Engineer: How does a nanobody grip a helical surface where leucine, valine and alanine lie among histidines and acidic side chains? It has to cover the nonpolar patches without stranding polar groups away from water. The target is an antibiotic biosynthesis monooxygenase from Acetobacteraceae, possibly a single domain of it.

Target sequence: MTSPLTIVAEFRIPAEHRNHFLELCAYDSAHSVADESGCQRFEAVCPLDDPQTVILVEVYDDEAAFETHLATPHFKVFEVAVKELGADLVSLRKTARIAPAA

Starting nanobody: EVQLLESGGGEVQPGGSLRLSCAASGFTISQYISSWYRQAPGKQREWVSTILKGNRAYYAESVKGRFTISRDNAKNTLYLQMSSLRAEDTAVYYCARDNPDPTESPGDDLDVWGQGTLVTVKP

Computed backbone of the complex, before any changes:
């Protein structure tokens, strides 16, 4: 079995749109976990000292599962909304889990 | 019984306007995320617009600026106001309700669909 693919995506959000962006993250998270058999986890977190940053930690079975996520209705809404809210994708990293073991 | 019923389709000239309605019964429409989709003959179903519980709305690029999604909570009805219609907007339009408990009922994001209403933009 290959290690799960962990996506770490960092966004910077205009202050006036932060709460709306958090709502979108919760929406994307709930549907990703419930509707995608290949999505193991989807967490949105905020650095405690930087309220305009949101980090998504998403765990998929493999890269194909991540590609499936990008084709879902809930991702399409999120993608358009990110652009309209002026959220800036600061980084996106594809990572392999080192610990705990898969 | 939870149902959605679309109406308001018909034939229209290019540049014309139509308002589609989607009457909800068996649930309170303002408590859900709702969407419009469309399907032209021989094509895959295409996302058109989504309205969140807080009334913020998002649109596919192909319709942005021409279509407006809204809700009338007193009538328990979702609307799609379409203007500047083009031939490529010809399709059957469907309204749909977001799955409110995806963790209890995993599956398609959209758990209730209407029957559809046909919009034809004359050549």
């Amino acid at each position: 079995m290959t290690s799960p693919l962990t996506i770490v995506a960092e966004f910077r959000i205009p202050a006036e749109h932060r709460n709306h962006f958090l709502e979108l993250c919760a929406y994307d998270s709930a549907h990703s976990v419930a509707d995608e058999s290949g999505c193991q986890r989807f967490e949105a977190v905020c650095p405690l000292d930087d309220p305009q940053t949101v980090i998504l930690v998403e765990v998929y079975d493999d890269e194909a599962a991540f590609e499936t996520h990008l084709a879902t209705p809930h991702f399409k809404v999120f993608e358009v909304a990110v652009k309209e809210l002026g959220a800036d994708l600061v980084s996106l990293r594809k990572t392999a889990r080192i610990a705990p073991a898969a | 019984e939870v149902q959605l019923l679309e109406s308001g389709g018909g034939e229209v000239q290019p540049g014309g306007s139509l308002r589609l309605s989607c009457a909800a019964s068996g649930f309170t429409i303002s408590q859900y995320i709702s969407s419009w989709y469309r399907q032209a003959p021989g094509k895959q179903r295409e996302w058109v617009s989504t309205i969140l519980k807080g009334n913020r709305a998002y649109y596919a690029e192909s319709v942005k600026g021409r279509f407006t999604i809204s809700r009338d909570n007193a009538k328990n009805t979702l609307y799609l106001q379409m203007s500047s219609l083009r031939a490529e907007d010809t399709a059957v339009y469907y309204c749909a309700r977001d799955n409110p408990d995806p963790t209890e009922s995993p599956g398609d994001d959209l758990d209730v669909w209407g029957q559809g209403t046909l919009v034809t933009v004359k050549p």

Analyst: Every structure and change in binding here is computed, not measured. Numbering runs sequentially along each chain, without an antibody scheme.

At the start, the binder's CDR2 residues Arg56 and Tyr58 hydrogen bond to target His20, while Asp98 and Asp109 in CDR3 hydrogen bond to target His31. Ile33 in CDR1 rests on target Tyr27. From the framework, Trp47 covers target Val77 and Val80, and Lys64 forms a salt bridge with target Glu84.

Engineer: Call the best design so far the parent. What do the binder mutations Arg56His, Asn99Leu, Gly107His and Asp109His do?

Analyst: Predicted affinity falls sharply, and the mutant has no reliable placement. In the parent, Arg56 hydrogen bonds to target His20, Asp109 to target His31 and His74, and the Gly107 backbone to target Asp35. Disturbing these together may be too costly.

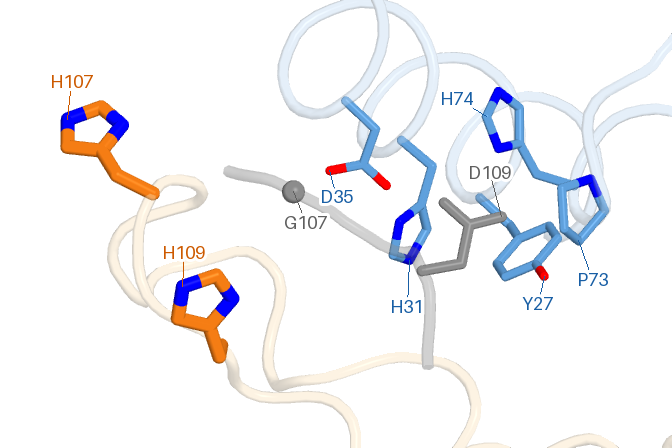
Asp109His and Gly107His overlaid on the parent's pose near target His31, Asp35 and His74, with old side chains gray, new ones orange and target residues blue. Throughout, dashed lines are the polar contacts of just the one model drawn; the text goes by what most predictions agree on, which may be fewer bonds.

Engineer: What about Arg56Phe with Tyr58Phe?

Analyst: This mutant is expected to be a stronger binder, and it becomes the parent. Both hydrogen bonds to target His20 go, but Phe56 lies against target His17, His20 and Leu85, and Phe58 against target Leu24, Ala81, Glu84 and Leu85. The binder shifts, bringing its Leu52 onto target Glu23 and Leu24 while CDR3 gives up some packing. Nonpolar rings plausibly suit this leucine-lined patch, though their contributions cannot be separated.

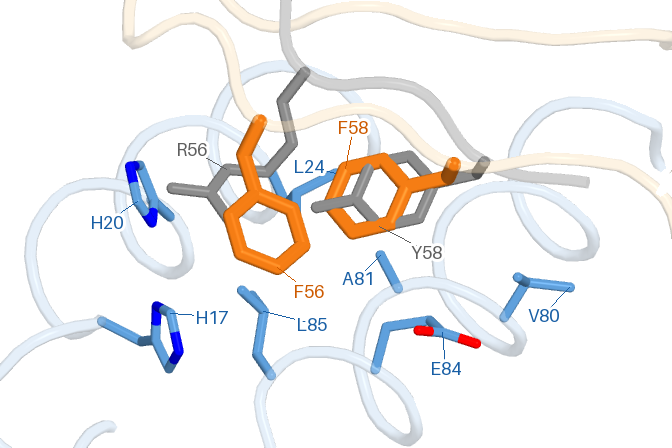
Arg56Phe and Tyr58Phe with target His17, His20, Leu24, Ala81 and Leu85.

Engineer: And Pro102Arg with Leu110Ala, in CDR3?

Analyst: Predicted binding is much weaker. Pro102 sits on target Ala30, which arginine only grazes. Leu110 covers target Ala30 and His31, whereas alanine makes no lasting contact, and binder Asp111 also leaves that histidine. The loop seems to need nonpolar bulk against this helix.

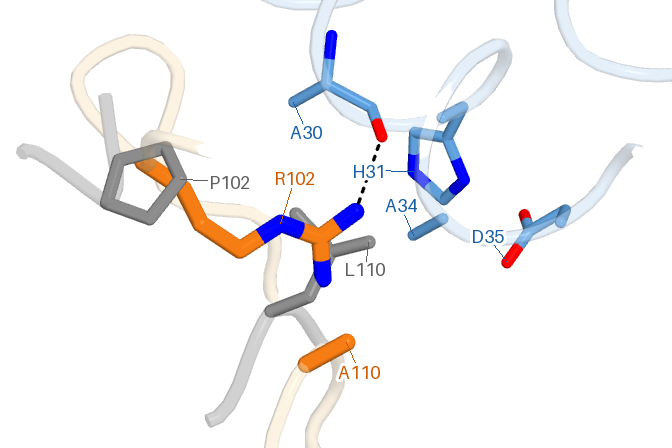
Pro102Arg and Leu110Ala beside target Ala30, His31 and Ala34.

Engineer: How do Leu52Val and Phe58Tyr fare?

Analyst: They are predicted to destabilize the complex greatly, leaving no dependable pose. Leu52 reaches target His20, Glu23 and Leu24 in the parent. Valine is shorter, and tyrosine returns a hydroxyl to a ring near target Leu24 and Leu85, so either could upset the packing.

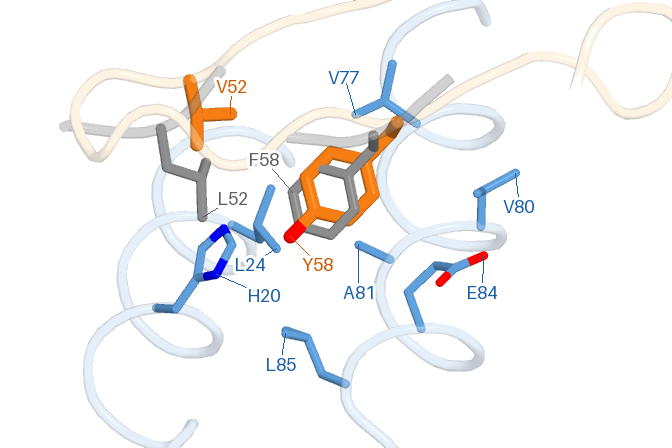
Leu52Val and Phe58Tyr with target His20, Leu24, Ala81 and Leu85.

Engineer: Suppose Phe58Tyr comes with Leu52Ile, Phe56Pro and Asn99Gly.

Analyst: Predicted affinity decreases steeply. Ile52 keeps leucine's partners, but Pro56 retains only target His20, and Tyr58 trades target Leu85 for Val80. Gly99 merely brushes the target. Neither 56 nor 58 now covers target Leu85, which may outweigh a new contact between binder Tyr37 and target Pro73.

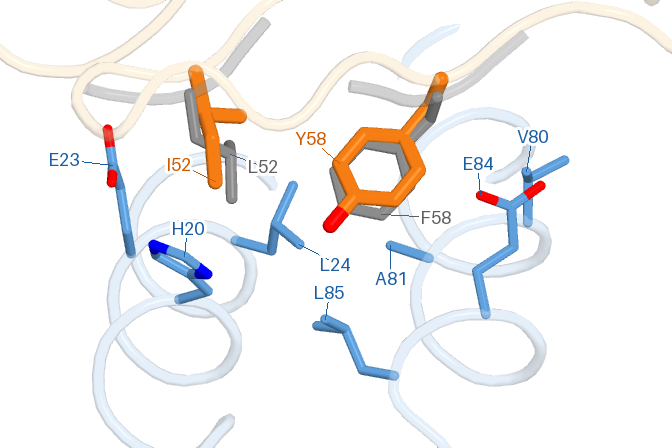
Phe58Tyr and Leu52Ile among target Glu23, Leu24, Val80 and Leu85.

Engineer: What happens with Phe56Asn and Phe58Met?

Analyst: The mutant is expected to be a far weaker binder, and its position is uncertain. Both rings that meet target Leu85 are gone. Asparagine is small and polar, and methionine is flexible, so the pair probably cannot replace those broad, flat surfaces.

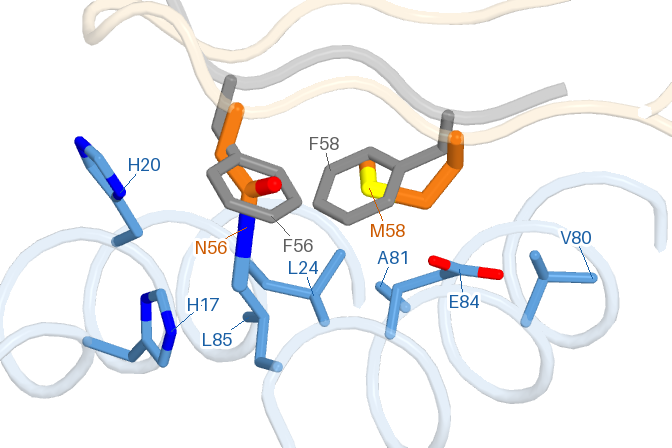
Phe56Asn and Phe58Met near target His17, His20, Leu24 and Leu85.

Engineer: Take Lys53Arg with Pro100Glu.

Analyst: Predicted binding is weaker. Arg53 keeps the backbone hydrogen bond to target Glu23 and adds a salt bridge with it. However, Glu100 loses proline's contact with target Tyr27, and binder Leu110 and Asp111 come off target His31. The CDR3 losses appear to outweigh the new charge pair.

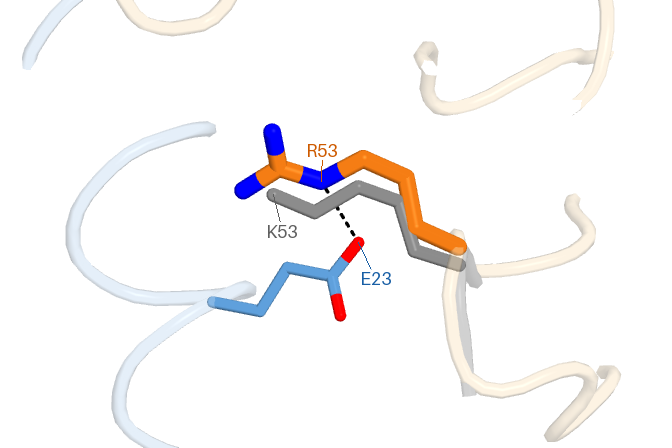
Lys53Arg beside target Glu23.

Engineer: What of Phe56Asn with Asp98Val?

Analyst: Predicted affinity falls a long way, with no trustworthy pose to inspect. The mutant lacks the ring that covers target His17, His20 and Leu85, and valine cannot reproduce the hydrogen bond from Asp98 to target His31. Either loss could be responsible.

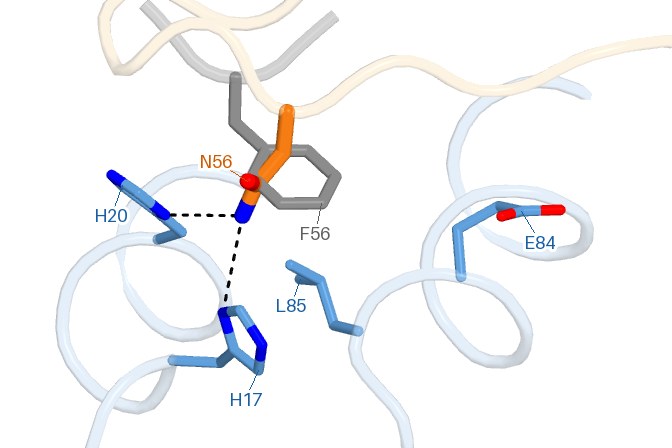
Phe56Asn with target His17, His20, Glu84 and Leu85.

Engineer: And Thr50Val, Leu52Arg, Tyr59Asp and Asp111Tyr together?

Analyst: That set is predicted to destabilize the complex severely, and no clear arrangement emerges. In the parent, Thr50 touches target Val77, and Asp111 touches target His31. Arginine at 52 would bring a charge toward target Leu24, which is one possible cause among several.

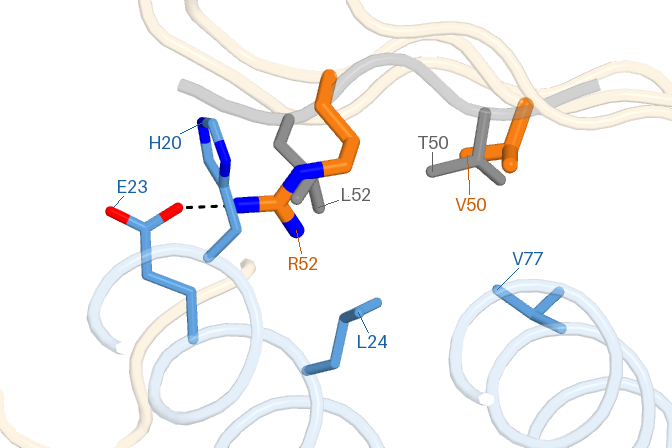
Leu52Arg and Thr50Val near target His20, Glu23, Leu24 and Val77.

Engineer: How about Phe58Val with Pro100Tyr?

Analyst: Predicted binding is far weaker. Val58 keeps only target Ala81 among the ring's partners, and Tyr100 meets target Ala30 instead of Tyr27. The binder moves, pulling its Leu52 off target His20 and Leu24. Valine is probably too short to span the helices as phenylalanine does.

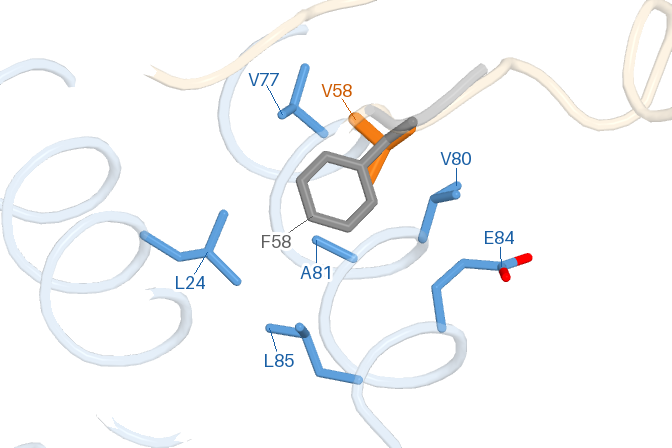
Phe58Val with target Leu24, Ala81, Glu84 and Leu85.

Engineer: What do Pro100Gly and Pro102Tyr give?

Analyst: Predicted affinity decreases. Gly100 exchanges packing against target Tyr27 for a hydrogen bond between their backbones. Tyr102 leaves target Ala30 and only skims Ala26, while binder Asp111 loses target His31. Proline restricts a backbone, so removing both may loosen the loop.

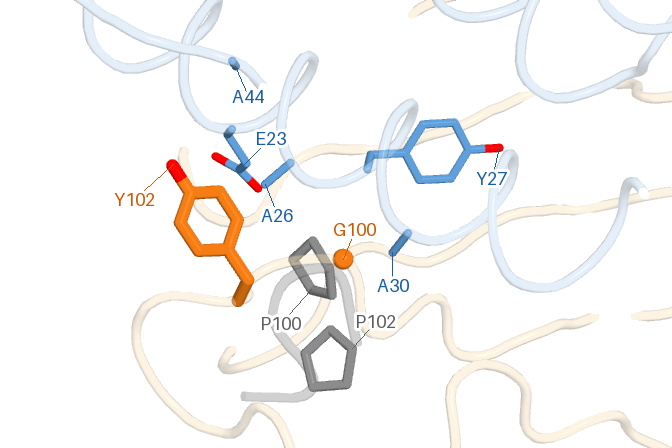
Pro100Gly and Pro102Tyr beside target Ala26, Tyr27 and Ala30.

Engineer: Consider Lys53Asn, Phe58Trp, Tyr59Val and Asp98Ser.

Analyst: This is expected to be a much weaker binder, and it cannot be placed with confidence. Tryptophan may be too large for the space between target Leu24 and Leu85, or serine too short to reach target His31 as Asp98 does.

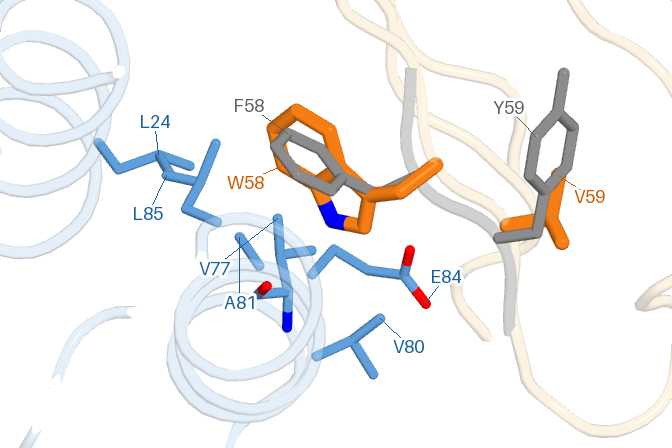
Phe58Trp and Tyr59Val overlaid on the parent's pose near target Leu24, Val80 and Leu85.

Engineer: What about Lys53Arg, Gly54Ser, Pro100Gly and Asp108Arg?

Analyst: Predicted affinity falls. Arg53 gains the salt bridge to target Glu23, and Ser54 hydrogen bonds to target His20, while position 108 still has no stable partner. But Gly100 leaves target Tyr27, binder Leu52 and Phe58 lose target Leu24, and binder Asp111 loses target His31. Added polar bonds again seem unable to pay for lost packing.

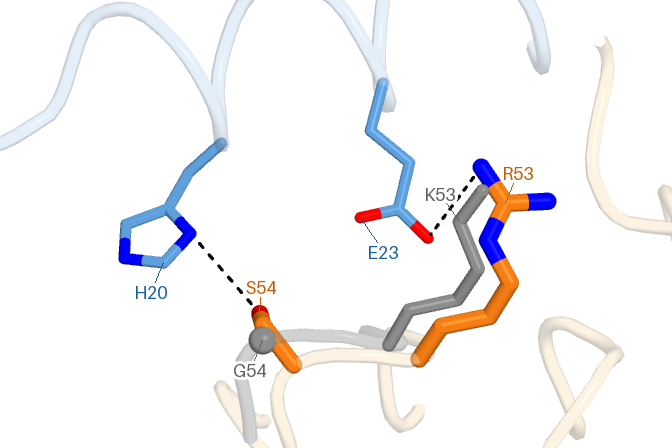
Lys53Arg and Gly54Ser with target His20 and Glu23.

Engineer: And Tyr59Leu with Asp98His?

Analyst: The pair is predicted to destabilize the complex. His98 hydrogen bonds to target Tyr27 and abandons target His31, while position 59 hardly meets target Val80 either way. The binder shifts and gains backbone hydrogen bonds, but its Trp47 loses target Lys76 and Val77, and its Phe58 loses target Leu24. The mutation at 98 looks the likelier cause.

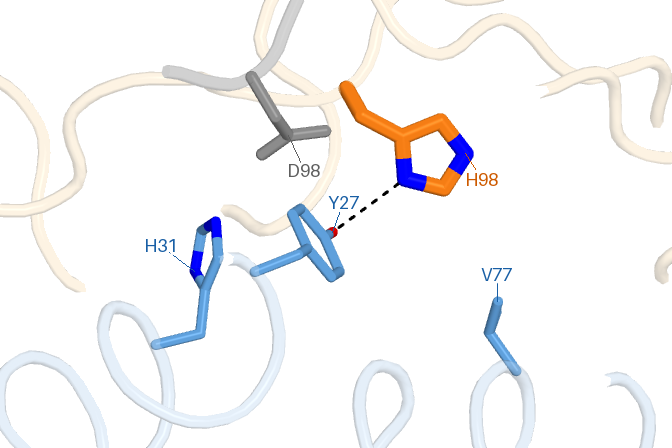
Asp98His near target Tyr27, His31 and Val77.

Engineer: How does Leu52Tyr with Pro100Ala compare?

Analyst: Predicted binding is much weaker, without a settled pose. Tyrosine brings bulk and a hydroxyl where leucine meets target Leu24, and alanine removes the proline ring from target Tyr27. There are no reliable new contacts to tell these effects apart.

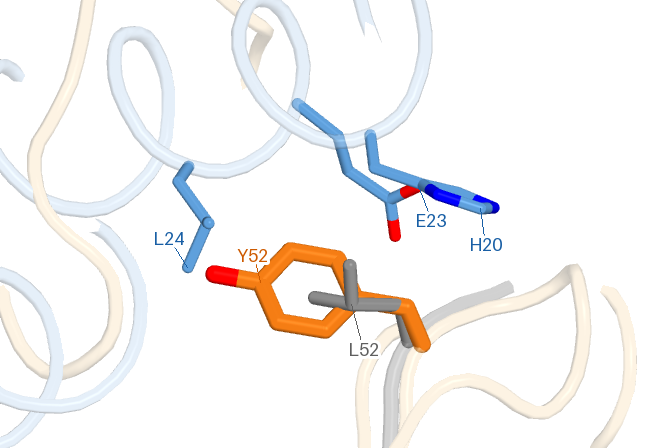
Leu52Tyr overlaid on the parent's pose beside target His20, Glu23 and Leu24.

Engineer: What follows from Phe58Arg and Tyr59Ala?

Analyst: Predicted affinity decreases greatly, and the docking is unresolved. Tyr59 only brushes target Val80, so suspicion falls on arginine, whose charge would sit among target Leu24, Ala81 and Leu85. Having target Glu84 nearby apparently does not compensate.

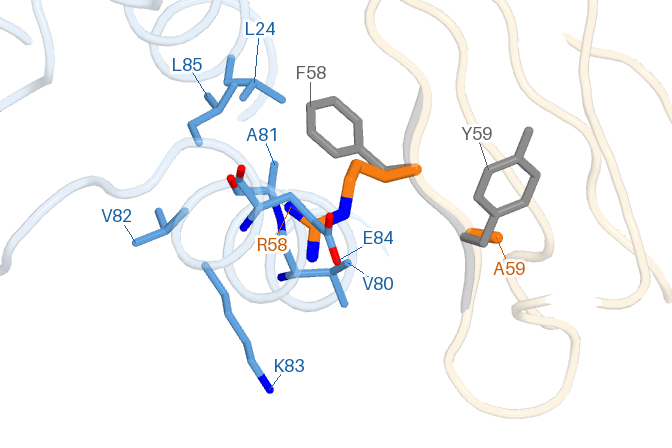
Phe58Arg and Tyr59Ala overlaid on the parent's pose near target Leu24, Ala81, Glu84 and Leu85.

Engineer: Take Lys53Arg, Asn99Asp, Glu104Pro and Asp111Leu.

Analyst: Predicted affinity rises, making this mutant the parent. Pro104 settles on target Ala30 and Val33, where glutamate has no lasting contact. Leu111 keeps target His31, Asp99 has no stable partner, and Arg53 bridges to target Glu23. Target Ala34 gains a backbone hydrogen bond with binder Gly107 and packing from binder Leu110. Since Arg53 also appears in losing mutants, the closer fit of CDR3 is the likelier explanation, though nothing isolates it.

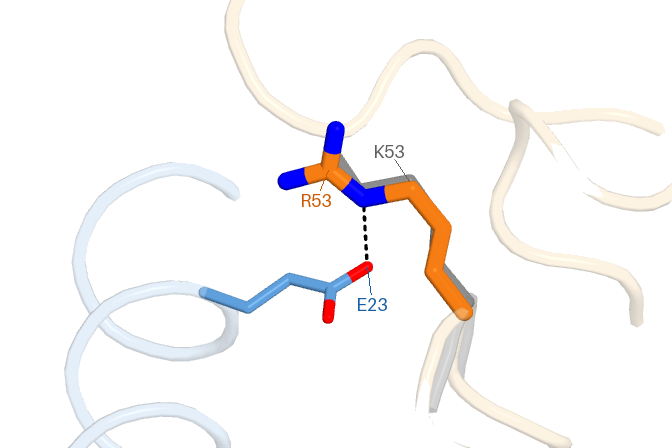
Lys53Arg next to target Glu23.

Engineer: What do Leu52Phe and Arg53Leu do?

Analyst: They are predicted to stabilize the complex, and both are carried forward. Phe52 gives up target His20, keeps Glu23 and Leu24, and reaches Tyr27 and Val77. Leu53 loses the salt bridge to target Glu23 but preserves the packing and backbone hydrogen bond, so the charge seems dispensable. The ring may help by spanning both helices. The earlier Tyr52 mutant may suffer from its hydroxyl, its accompanying Pro100Ala or its different parent.

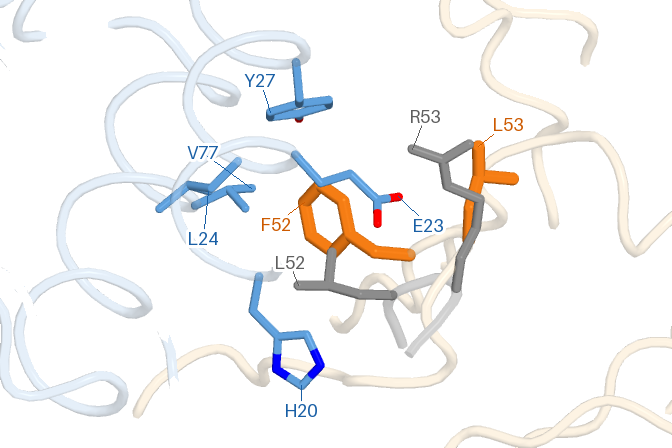
Leu52Phe and Arg53Leu with target Glu23, Leu24, Tyr27 and Val77.

Engineer: And Tyr59Leu with Ser105Phe?

Analyst: Predicted binding is essentially unchanged, so the parent stays. Before and after, position 59 only grazes target Val80, and position 105 only grazes target Val33 and Ala34. Nonpolar side chains seem to add little where they scarcely reach the target.

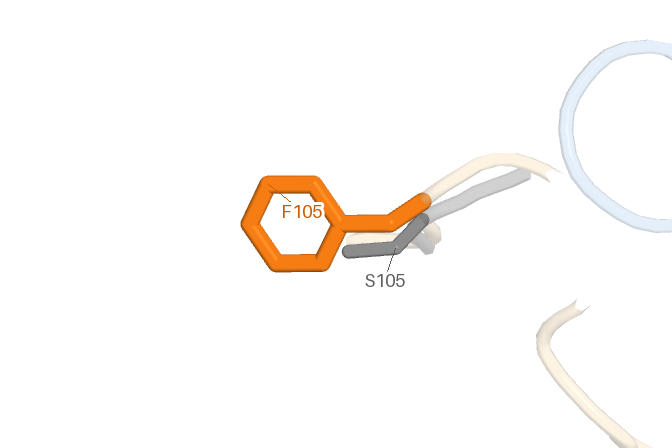
Ser105Phe, with no target residue close enough to be drawn.

Engineer: Which design comes out best overall?

Analyst: The one carrying Leu52Phe, Lys53Leu, Arg56Phe, Tyr58Phe, Asn99Asp, Glu104Pro and Asp111Leu. It is expected to be a far stronger binder than the starting nanobody, and its interface is modelled with confidence.

Final sequence: EVQLLESGGGEVQPGGSLRLSCAASGFTISQYISSWYRQAPGKQREWVSTIFLGNFAFYAESVKGRFTISRDNAKNTLYLQMSSLRAEDTAVYYCARDDPDPTPSPGDDLLVWGQGTLVTVKP

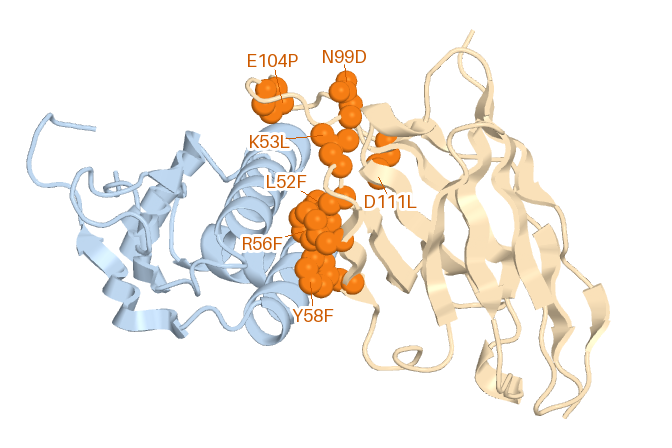
The whole final complex, with the target pale blue, the binder pale orange and side chains that differ from the start as orange spheres.

Engineer: So what does this target want from a binder?

Analyst: The predictions favor a nonpolar, aromatic CDR2. Phe52 spans target Leu24, Tyr27 and Val77, Phe56 covers target His20 and Glu23, and Phe58 lies on target Val80, Ala81, Glu84 and Leu85. The backbones of binder residues 53 and 54 hydrogen bond to target Glu23, with no positive charge required. Binder Ile33 stays on target Tyr27, while the framework supplies Trp47 against target Val77 and Val80, and Lys64 against target Glu84.

In CDR3, they favor Asp98 hydrogen bonding to target His31, the Gly107 backbone bonding to target Ala34, and nonpolar Pro104, Leu110 and Leu111 along the target helix from Ala30 to Ala34.

They disfavor small or polar replacements at 52, 56 and 58, tryptophan at 58, replacing Asp98 or Pro100, and gaining polar bonds at the expense of packing. Because the mutations come in groups, these patterns are firmer than the verdict on any single residue.